# Mutations at the interface between a nanobody and dephospho-CoA kinase

## The starting design

The starting design was a 122-residue nanobody directed at a largely helical site on dephospho-CoA kinase from *Ezakiella*. All structures and outcomes described here came from computational prediction, and none was confirmed by experiment. Residues are numbered sequentially along each chain, without an antibody numbering scheme.

Target: MKPKKIVITGKIGSGKSSFINILKDKGQFELRSADDDAKEIISNNINEIQEITNRICGEGINYREVFFKNKELKREIEDLVYHKLYNFYASIESDKDIFFEIPLYFESIEIANKCGFIPDEVIYINVNKDIRYKRLKDSRKMTDQDIIDRDKYFVSDEFARENAHTIIDNNESLERFQERIIEYLDKKYKILN

Starting binder: QVQLQESGGGLVQAGDSLRLSCTTSGSTFSNYYFGWFRQAPGEEREFGASIDSDGNTNYADSVKGRFTISRDNAKNTVYLQMNSLKAEDTAVYYCAAATAYSWLLVGKFDYWGQGTQVTVSS

Predicted structure:
Amino acid sequence: MKPKKIVITGKIGSGKSSFINILKDKGQFELRSADDDAKEIISNNINEIQEITNRICGEGINYREVFFKNKELKREIEDLVYHKLYNFYASIESDKDIFFEIPLYFESIEIANKCGFIPDEVIYINVNKDIRYKRLKDSRKMTDQDIIDRDKYFVSDEFARENAHTIIDNNESLERFQERIIEYLDKKYKILN
Amino acid sequence: QVQLQESGGGLVQAGDSLRLSCTTSGSTFSNYYFGWFRQAPGEEREFGASIDSDGNTNYADSVKGRFTISRDNAKNTVYLQMNSLKAEDTAVYYCAAATAYSWLLVGKFDYWGQGTQVTVSS
């Protein structure tokens, strides 16, 4: 039976890290973080990023100084990074099922499709807005405006629920969320205790 | 989860130096971008300095040449060395963090500390 590729996605503060920690504890899965892998892609492709910066912003301008100030540059670098990320993810061979933590999966799905990264399952971690806001303010000290600005980059909960294969709610205690994750894993996978 | 805790604030005289520390707990420190922000009463939170995961720094014009941000990955700590302090530097100083992925896509910090008060008397 061919190992599966599974995406875990959700808005900021949804609990993706708790899911990943449970997967780590089981020890039978391969795990990938888009955050970590994007960092490596940027580090390994500095020359190409600088060439793009030279073309858009002028010769001799360091991309780090202008990246967040120039929308065209930002889009081109993001496009480069997403293409390299999803080409890599599409090419991975493993004898284990692979879980990919991709916070902006739905927002980048067109690039994923073009690169041939077609996961077997997309899991959406679903959290009510009021609960997520309280958690972010308590744990990350974000203001309401900080969270509103971040939420602009995510698809709606309705869209994500309609397009994900599996929805796991995280609206209660941490223990209840962990129970739901274990129930999901027991149903879908042979878990070695 | 990343939790951030600032320390080192206090009351100092104009012209003095002060070093703020921001310790992290939880996730991998080396993958994060960090920043220091400040907020005076009645004002919006203002960018001061940032440092990426490779150690590259950026500064607001108001603090450039007086403040230095640094990081010690072995100690999971970010520092803000503040020299030649002025009365207008009086504010609550906040440490902030973001992953490279989040920074690439949004350009904003996702995690904040509770803040430490710096008061500069003349």
């Amino acid at each position: 039976m061919k190992p599966k590729k599974i995406v875990i996605t959700g808005k900021i503060g949804s609990g993706k890290s708790s899911f990943i920690n449970i997967l780590k504890d089981k020890g039978q899965f391969e795990l990938r973080s888009a955050d970590d892998d994007a960092k490596e892609i940027i580090s390994n492709n500095i020359n190409e990023i600088q060439e793009i910066t030279n073309r858009i912003c002028g010769e001799g301008i360091n991309y780090r100084e202008v990246f967040f100030k120039n929308k065209e540059l930002k889009r081109e670098i993001e496009d480069l990074v997403y293409h390299k990320l999803y080409n890599f993810y599409a090419s991975i061979e493993s004898d284990k099922d692979i879980f990919f933590e991709i916070p902006l999966y739905f927002e980048s799905i067109e690039i994923a499709n073009k690169c041939g990264f077609i996961p077997d399952e997309v899991i959406y971690i679903n959290v009510n807005k009021d609960i997520r806001y309280k958690r972010l303010k308590d744990s990350r000290k974000m203001t309401d405006q900080d969270i509103i600005d971040r939420d602009k980059y995510f698809v709606s909960d309705e869209f994500a629920r309609e397009n994900a294969h599996t929805i796991i709610d995280n609206n209660e205690s941490l223990e209840r969320f962990q129970e739901r994750i274990i129930e999901y894993l027991d149903k879908k996978y042979k878990i070695l205790n | 989860q990343v939790q951030l805790q600032e320390s080192g604030g206090g009351l100092v005289q104009a012209g003095d130096s002060l070093r703020l520390s921001c310790t992290t707990s939880g996730s991998t420190f080396s993958n994060y971008y960090f920043g220091w922000f400040r907020q005076a009463p009645g004002e919006e939170r203002e960018f001061g300095a940032s440092i990426d995961s490779d150690g590259n720094t950026n500064y607001a014009d108001s603090v450039k040449g007086r403040f230095t941000i640094s990081r010690d990955n072995a100690k999971n700590t970010v520092y803000l060395q503040m020299n030649s302090l002025k009365a207008e530097d009086t504010a609550v100083y906040y440490c902030a963090a973001a992953t490279a992925y989040s920074w690439l896509l949004v350009g904003k910090f996702d995690y904040w500390g509770q803040g430490t008060q710096v008061t500069v008397s003349s």

The binder's CDR3 loop supplied most of the interface. Its Tyr101 lay among target Ala34, Asp35, Ala38, Pro103 and Leu104, with hydrogen bonds to Tyr82 and the Leu104 backbone. Binder Trp103 rested against target Phe68, while binder Lys108 and Asp110 formed salt bridges with target Asp149 and Arg150, respectively. Outside CDR3, binder Asn31 reached target Lys39, binder Asp52 paired with target Arg64, and framework residues met the target from Arg140 to Asp146.

Each trial was compared with the baseline, the best design up to that point. Mutated positions always belong to the binder.

## Trial 1: Aspartate in place of Thr99

Aspartate in place of Thr99 was predicted to bind far worse than the baseline and was discarded. This CDR3 threonine had only grazed target Asp35, and the variant could not be placed on the target with confidence. Repulsion between neighbouring carboxylates was a plausible cause.

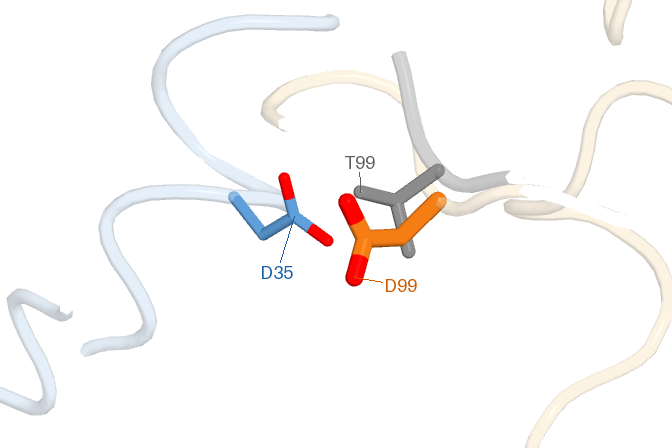
Aspartate in place of Thr99 near target Asp35, with the old side chain gray, the new one orange and target residues blue. Dashes in these pictures mark polar contacts in a single prediction; the text follows the consensus of the predictions, so the two can differ.

## Trial 2: Glutamine in place of Ser102

The variant with glutamine in place of Ser102 showed neither gain nor loss in predicted binding and was not retained. The CDR3 serine had hydrogen-bonded to target Arg150, whereas the longer glutamine only brushed Arg150 and Asp35. Binder Tyr101 also lost its packing against target Leu104. These contacts appeared dispensable in this setting.

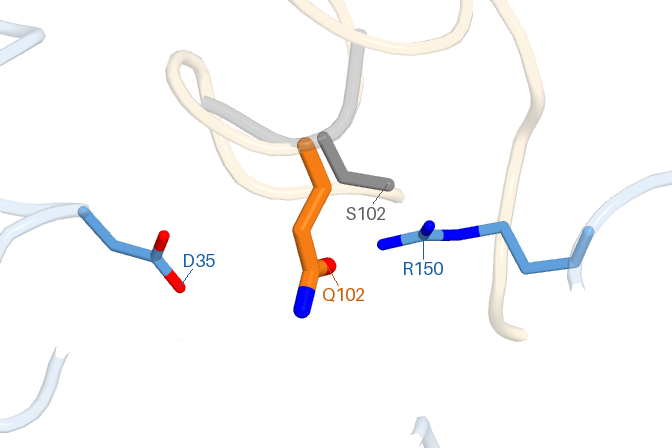
Glutamine in place of Ser102, with target Asp35 and Arg150.

## Trial 3: Leucine in place of Lys108

Carrying leucine in place of Lys108, the binder was predicted to bind better and became the baseline. The CDR3 lysine had lain against target Asp149 and formed a salt bridge with it. Leucine gave up the charge pairing but rested against both Asp149 and Arg150, and its backbone hydrogen-bonded to Arg150. Charged side chains also have nonpolar stems, and covering these may have been worth more than the salt bridge.

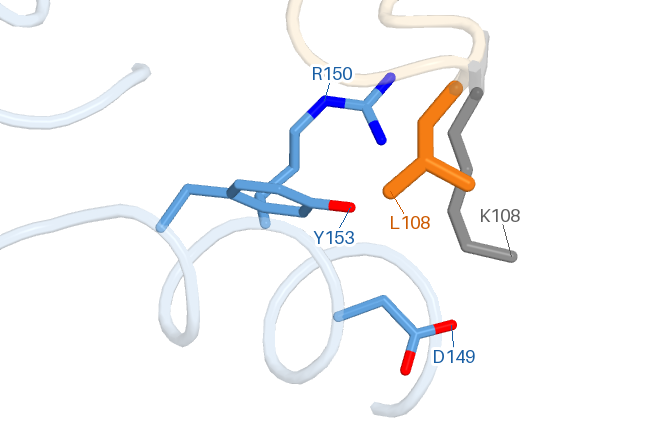
Leucine in place of Lys108, with target Asp149, Arg150 and Tyr153.

## Trial 4: Histidine in place of Gly107

Introducing histidine in place of Gly107 left a weaker predicted binder, which was dropped. Glycine had scarcely reached target Phe68; histidine lay against it, and binder Leu108 gained contact with target Tyr153. The added contacts did not explain the loss, although CDR3 may have needed the backbone freedom of glycine.

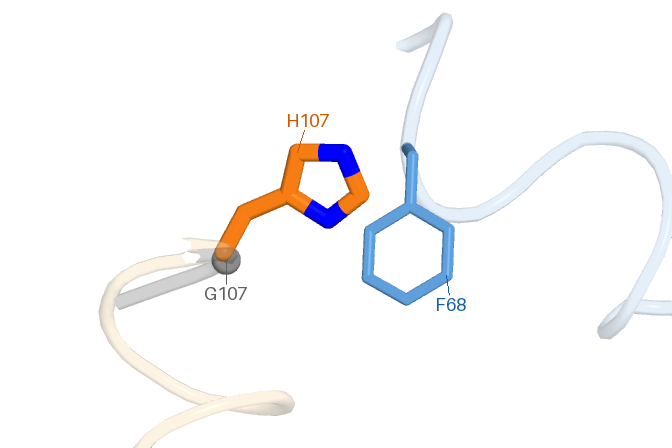
Histidine in place of Gly107, beside target Phe68.

## Trial 5: Val53, Ile105, Trp109 and Gln111

Valine in place of Ser53, isoleucine in place of Leu105, tryptophan in place of Phe109 and glutamine in place of Tyr111 were together highly unfavorable for predicted binding, and the baseline stood. No reliable complex emerged. Previously, Ser53 had grazed target Lys39, Leu105 had touched target Glu78 and Tyr82, and Tyr111 had lain against target Arg140. The backbones of Leu105 and Phe109 had hydrogen-bonded to target Lys74 and Arg150, respectively. The loss could not be assigned to any one mutation.

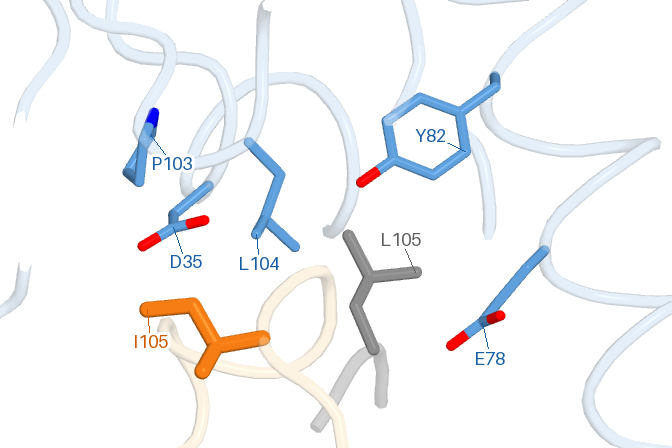
Isoleucine in place of Leu105, with target Asp35, Glu78, Tyr82, Pro103 and Leu104.

## Trial 6: Glutamine in place of Ser102

Glutamine in place of Ser102, now alongside Leu108, made no appreciable difference to predicted complex formation and was set aside. In this baseline the serine had no consistent target contact, and glutamine again only skimmed target Asp35 and Arg150. Binder Leu108 picked up target Tyr153 without evident benefit.

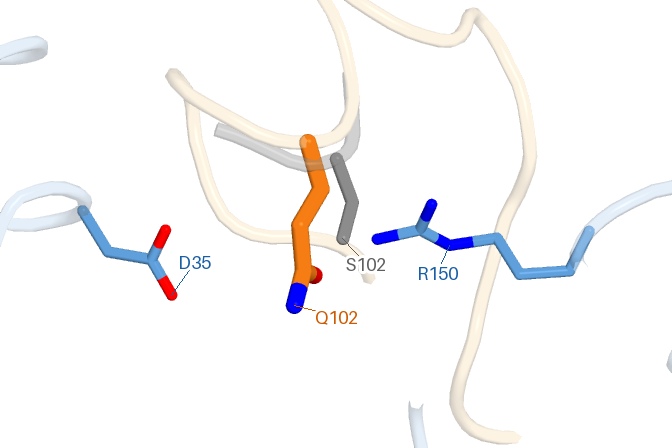
Glutamine in place of Ser102, near target Asp35 and Arg150.

## Trial 7: Trp105, Leu109, Asn110 and Val111

With tryptophan in place of Leu105, leucine in place of Phe109, asparagine in place of Asp110 and valine in place of Tyr111, predicted binding fell far below the baseline. The variant had no dependable placement and was discarded. Asp110 had touched target Ile12 and formed a salt bridge with target Arg150, which neutral asparagine could not reproduce. Tryptophan may also have crowded the space beside target Tyr82, but neither explanation was tested separately.

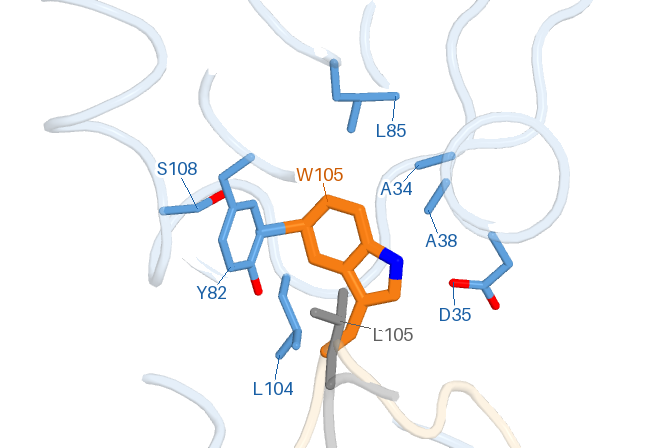
Tryptophan in place of Leu105, with target residues including Ala38, Tyr82, Leu85 and Leu104.

## Trial 8: Leucine in place of Tyr101

The variant with leucine in place of Tyr101 matched the baseline in predicted binding and was not adopted. In this baseline, tyrosine had contacted target Asp35, Pro103 and Leu104. Leucine kept Asp35 and otherwise settled against target Ala34, Ala38 and Tyr82. This mostly nonpolar pocket therefore seemed not to require an aromatic ring or a hydroxyl group.

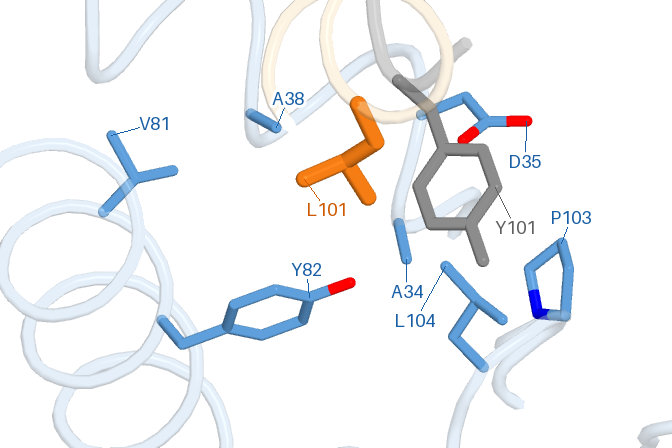
Leucine in place of Tyr101, with target residues including Ala34, Asp35, Ala38 and Tyr82.

## Trial 9: Threonine in place of Leu108

With threonine in place of Leu108, the binder was expected to bind less well, so leucine stayed. Threonine made only glancing contact with target Arg150, losing the packing against Asp149 and the backbone hydrogen bond to Arg150. It was probably too short and polar to cover the same surface.

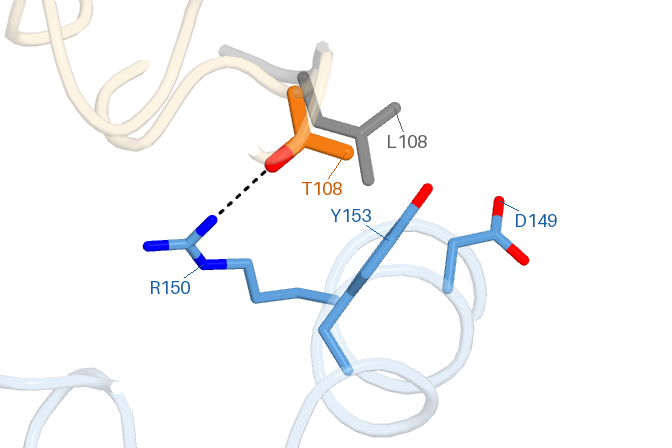
Threonine in place of Leu108, with target Asp149, Arg150 and Tyr153.

## Trial 10: Aspartate in place of Ser53

Substituting aspartate in place of Ser53 gave an equally good predicted binder, and the baseline was unchanged. The CDR2 serine's faint contact with target Lys39 became a salt bridge, and binder Leu108 gained contact with target Tyr153. The new charge pair may only have repaid the cost of displacing water from both partners.

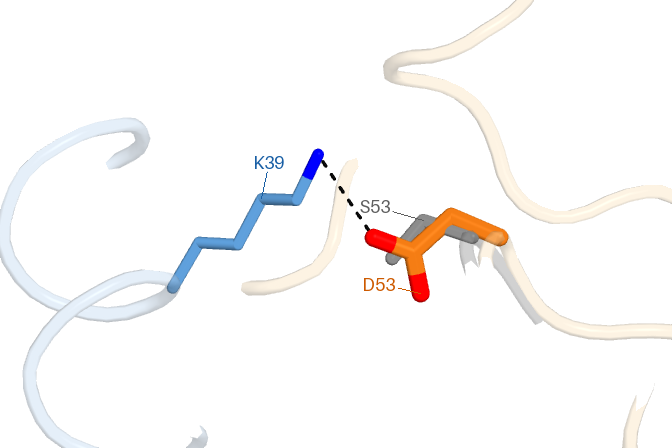
Aspartate in place of Ser53, beside target Lys39.

## Trial 11: Proline in place of Ser30

Proline in place of Ser30 was neutral for predicted binding and was not carried forward. This CDR1 serine had been at the margin of target Lys39, and proline made no persistent contact. The position apparently contributed little and tolerated a more rigid backbone.

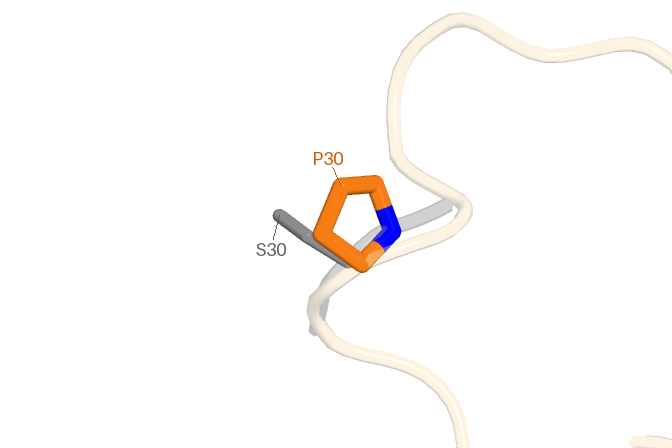
Proline in place of Ser30, with no target residue close enough to be drawn.

## Trial 12: Arginine in place of Leu108

Arginine in place of Leu108 brought a large loss in predicted binding and was rejected. Like the original lysine, it lay against target Asp149 and formed a salt bridge there, but it lacked leucine's packing and backbone hydrogen bond with target Arg150. A positive charge beside Arg150 may have been costly. Together with the threonine result, this suggested a preference for a medium-sized nonpolar side chain.

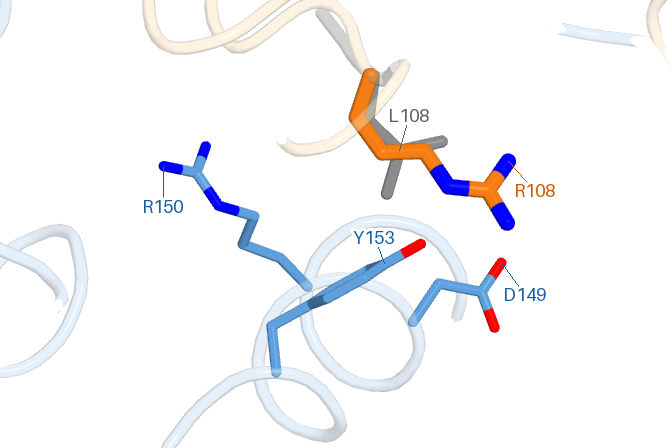
Arginine in place of Leu108, with target Asp149, Arg150 and Tyr153.

## Trial 13: Tyrosine in place of Asn31

Tyrosine in place of Asn31 fell far short of the baseline in predicted binding and was discarded. The CDR1 asparagine had rested against target Lys39, whereas the variant's position on the target was uncertain. A bulky ring may have fitted poorly against this charged surface.

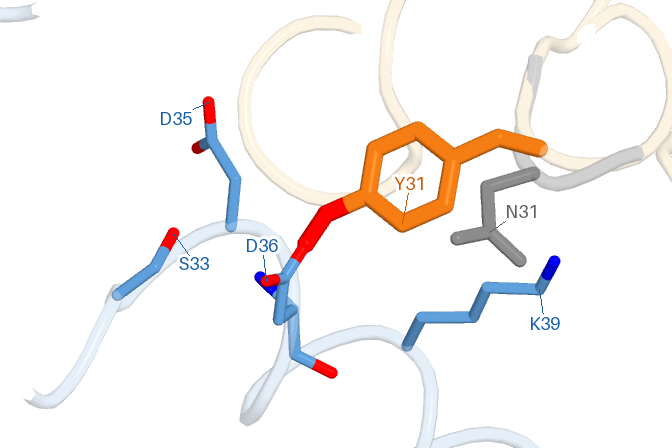
Tyrosine in place of Asn31, with target Ser33, Asp35, Asp36 and Lys39.

## Trial 14: Met30, Phe107, Ile108 and Leu109

The variant with methionine in place of Ser30, phenylalanine in place of Gly107, isoleucine in place of Leu108 and leucine in place of Phe109 was predicted to bind far worse and was dropped. It yielded no trustworthy arrangement with the target. Ser30 and Gly107 had made only slight contacts, while Leu108 and Phe109 had both engaged target Arg150. Bulk at position 107 was suspect after the histidine result, but these mutations could not be separated.

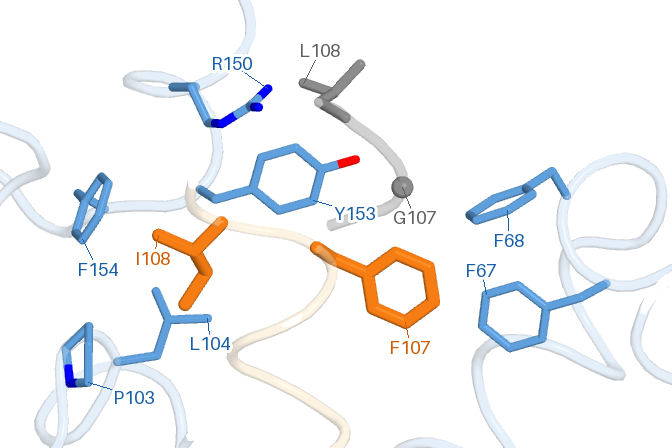
Isoleucine in place of Leu108 and phenylalanine in place of Gly107, laid onto the earlier design's pose, with target residues including Phe68, Arg150 and Tyr153.

## Trial 15: Leucine in place of Asn58

Carrying leucine in place of Asn58, the binder had better predicted binding and became the baseline. The CDR2 asparagine had made no lasting contact, whereas leucine lay against target Glu65. Binder Leu108 also reached target Tyr153, while binder Asp54 lost a salt bridge with target Arg64. As at position 108, nonpolar contact with a charged residue appeared to outweigh a lost charge pair.

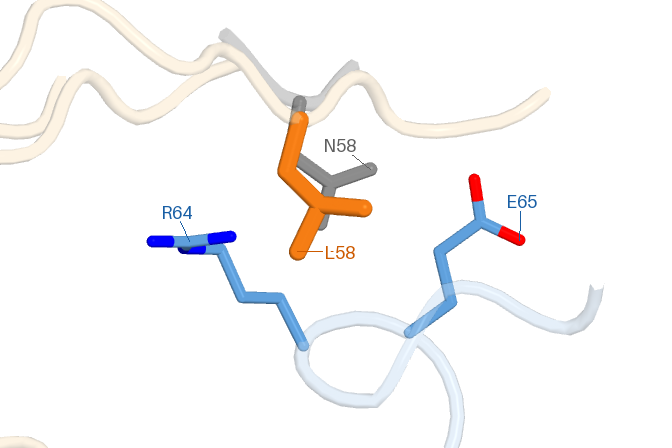
Leucine in place of Asn58, with target Arg64 and Glu65.

## Trial 16: Val98, Leu101, Gln102 and Thr105

Introducing valine in place of Ala98, leucine in place of Tyr101, glutamine in place of Ser102 and threonine in place of Leu105 produced a stronger predicted binder, and all four entered the baseline.

Position 98 had no steady contact before or after. Leu101 occupied the pocket at target Ala34, Asp35, Ala38 and Tyr82, relinquishing tyrosine's contacts with target Pro103 and Leu104. Where Ser102 had only skimmed target Arg150, Gln102 hydrogen-bonded to both Arg150 and Asp35. Thr105 lost leucine's packing against target Glu78, Val81 and Tyr82, but kept the backbone hydrogen bond to Lys74, hydrogen-bonded to Tyr82 and touched target Leu104.

Nearby, binder Leu104 moved from target Ile42 to Glu78 and Val81, and binder Thr99 gained a hydrogen bond to target Asp35. Binder Val106 lost a backbone hydrogen bond to target Tyr153, and binder Leu108 lost its packing there. Leu101 and Gln102 had each been neutral alone, so the gain may have reflected a joint resettling of CDR3, although Val98 and Thr105 were never tested singly.

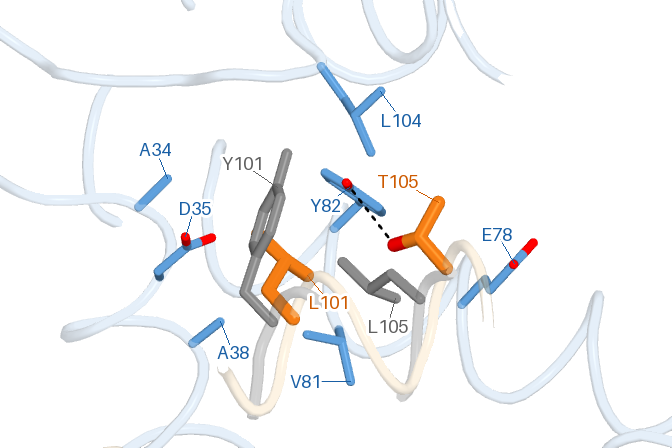
Leucine in place of Tyr101 and threonine in place of Leu105, with target residues including Asp35, Ala38, Val81, Tyr82 and Leu104.

## Trial 17: Tyr31, Pro100, Ile101 and Lys108

Tyrosine in place of Asn31, proline in place of Ala100, isoleucine in place of Leu101 and lysine in place of Leu108 were jointly very unfavorable for predicted binding and were discarded. Tyr31 exchanged a hydrogen bond to target Asp36 for packing against Asp36 and Lys39. Pro100 stayed against target Lys39, Ile101 lost target Ala34, and Lys108 kept leucine's packing while restoring the salt bridge to target Asp149. Binder Gln102 and Thr105 lost their hydrogen bonds to target Asp35 and Tyr82, respectively. Tyr31 and Lys108 had each fared poorly before, but their shares here remained unknown.

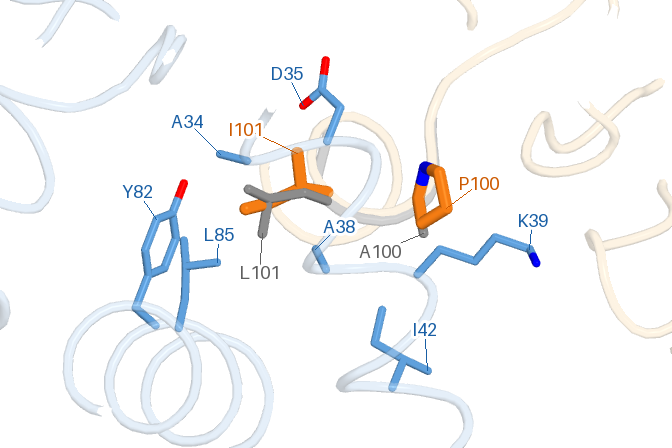
Isoleucine in place of Leu101 and proline in place of Ala100, with target residues including Ala34, Ala38, Lys39 and Tyr82.

## The final design

The best design came from trial 16 and differed from the start by Leu58, Val98, Leu101, Gln102, Thr105 and Leu108. Its interface was modelled with confidence, and its predicted binding was far better than that of the starting design.

Final binder: QVQLQESGGGLVQAGDSLRLSCTTSGSTFSNYYFGWFRQAPGEEREFGASIDSDGNTLYADSVKGRFTISRDNAKNTVYLQMNSLKAEDTAVYYCAAVTALQWLTVGLFDYWGQGTQVTVSS

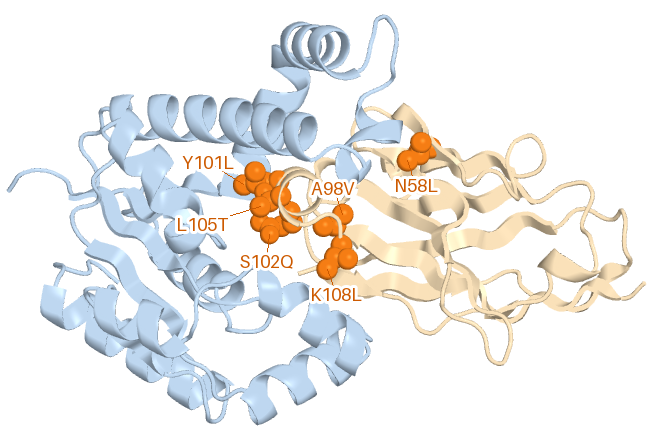
The final complex, with the target pale blue, the binder pale orange and side chains differing from the start as orange spheres.

## What the predictions favored

CDR3 carried most of the interface, and the clearest preferences were for leucine at binder position 108, against target Asp149 and Arg150, and at CDR2 position 58, against target Glu65. The pocket around target Ala34 and Ala38 accepted leucine or tyrosine at position 101. In combination with Val98 and Leu101, the predictions favored hydrogen-bonding side chains at 102 and 105: glutamine linking target Asp35 and Arg150, and threonine reaching target Tyr82.

The best design also retained binder Trp103 and Leu104 against the nonpolar surface around target Phe68 and Val81, binder Asp52 and Asp110 opposite target Arg64 and Arg150, and its framework contacts, although none was tested individually.

The predictions disfavored aspartate at 99, tyrosine at 31, histidine in place of Gly107, and a short polar or positively charged residue at 108. Every combination that replaced Phe109 also fared badly, though that mutation was never isolated. Added salt bridges brought no predicted gain, so even on this highly charged surface, well-fitted nonpolar contacts and neutral hydrogen bonds were the changes the predictions favored.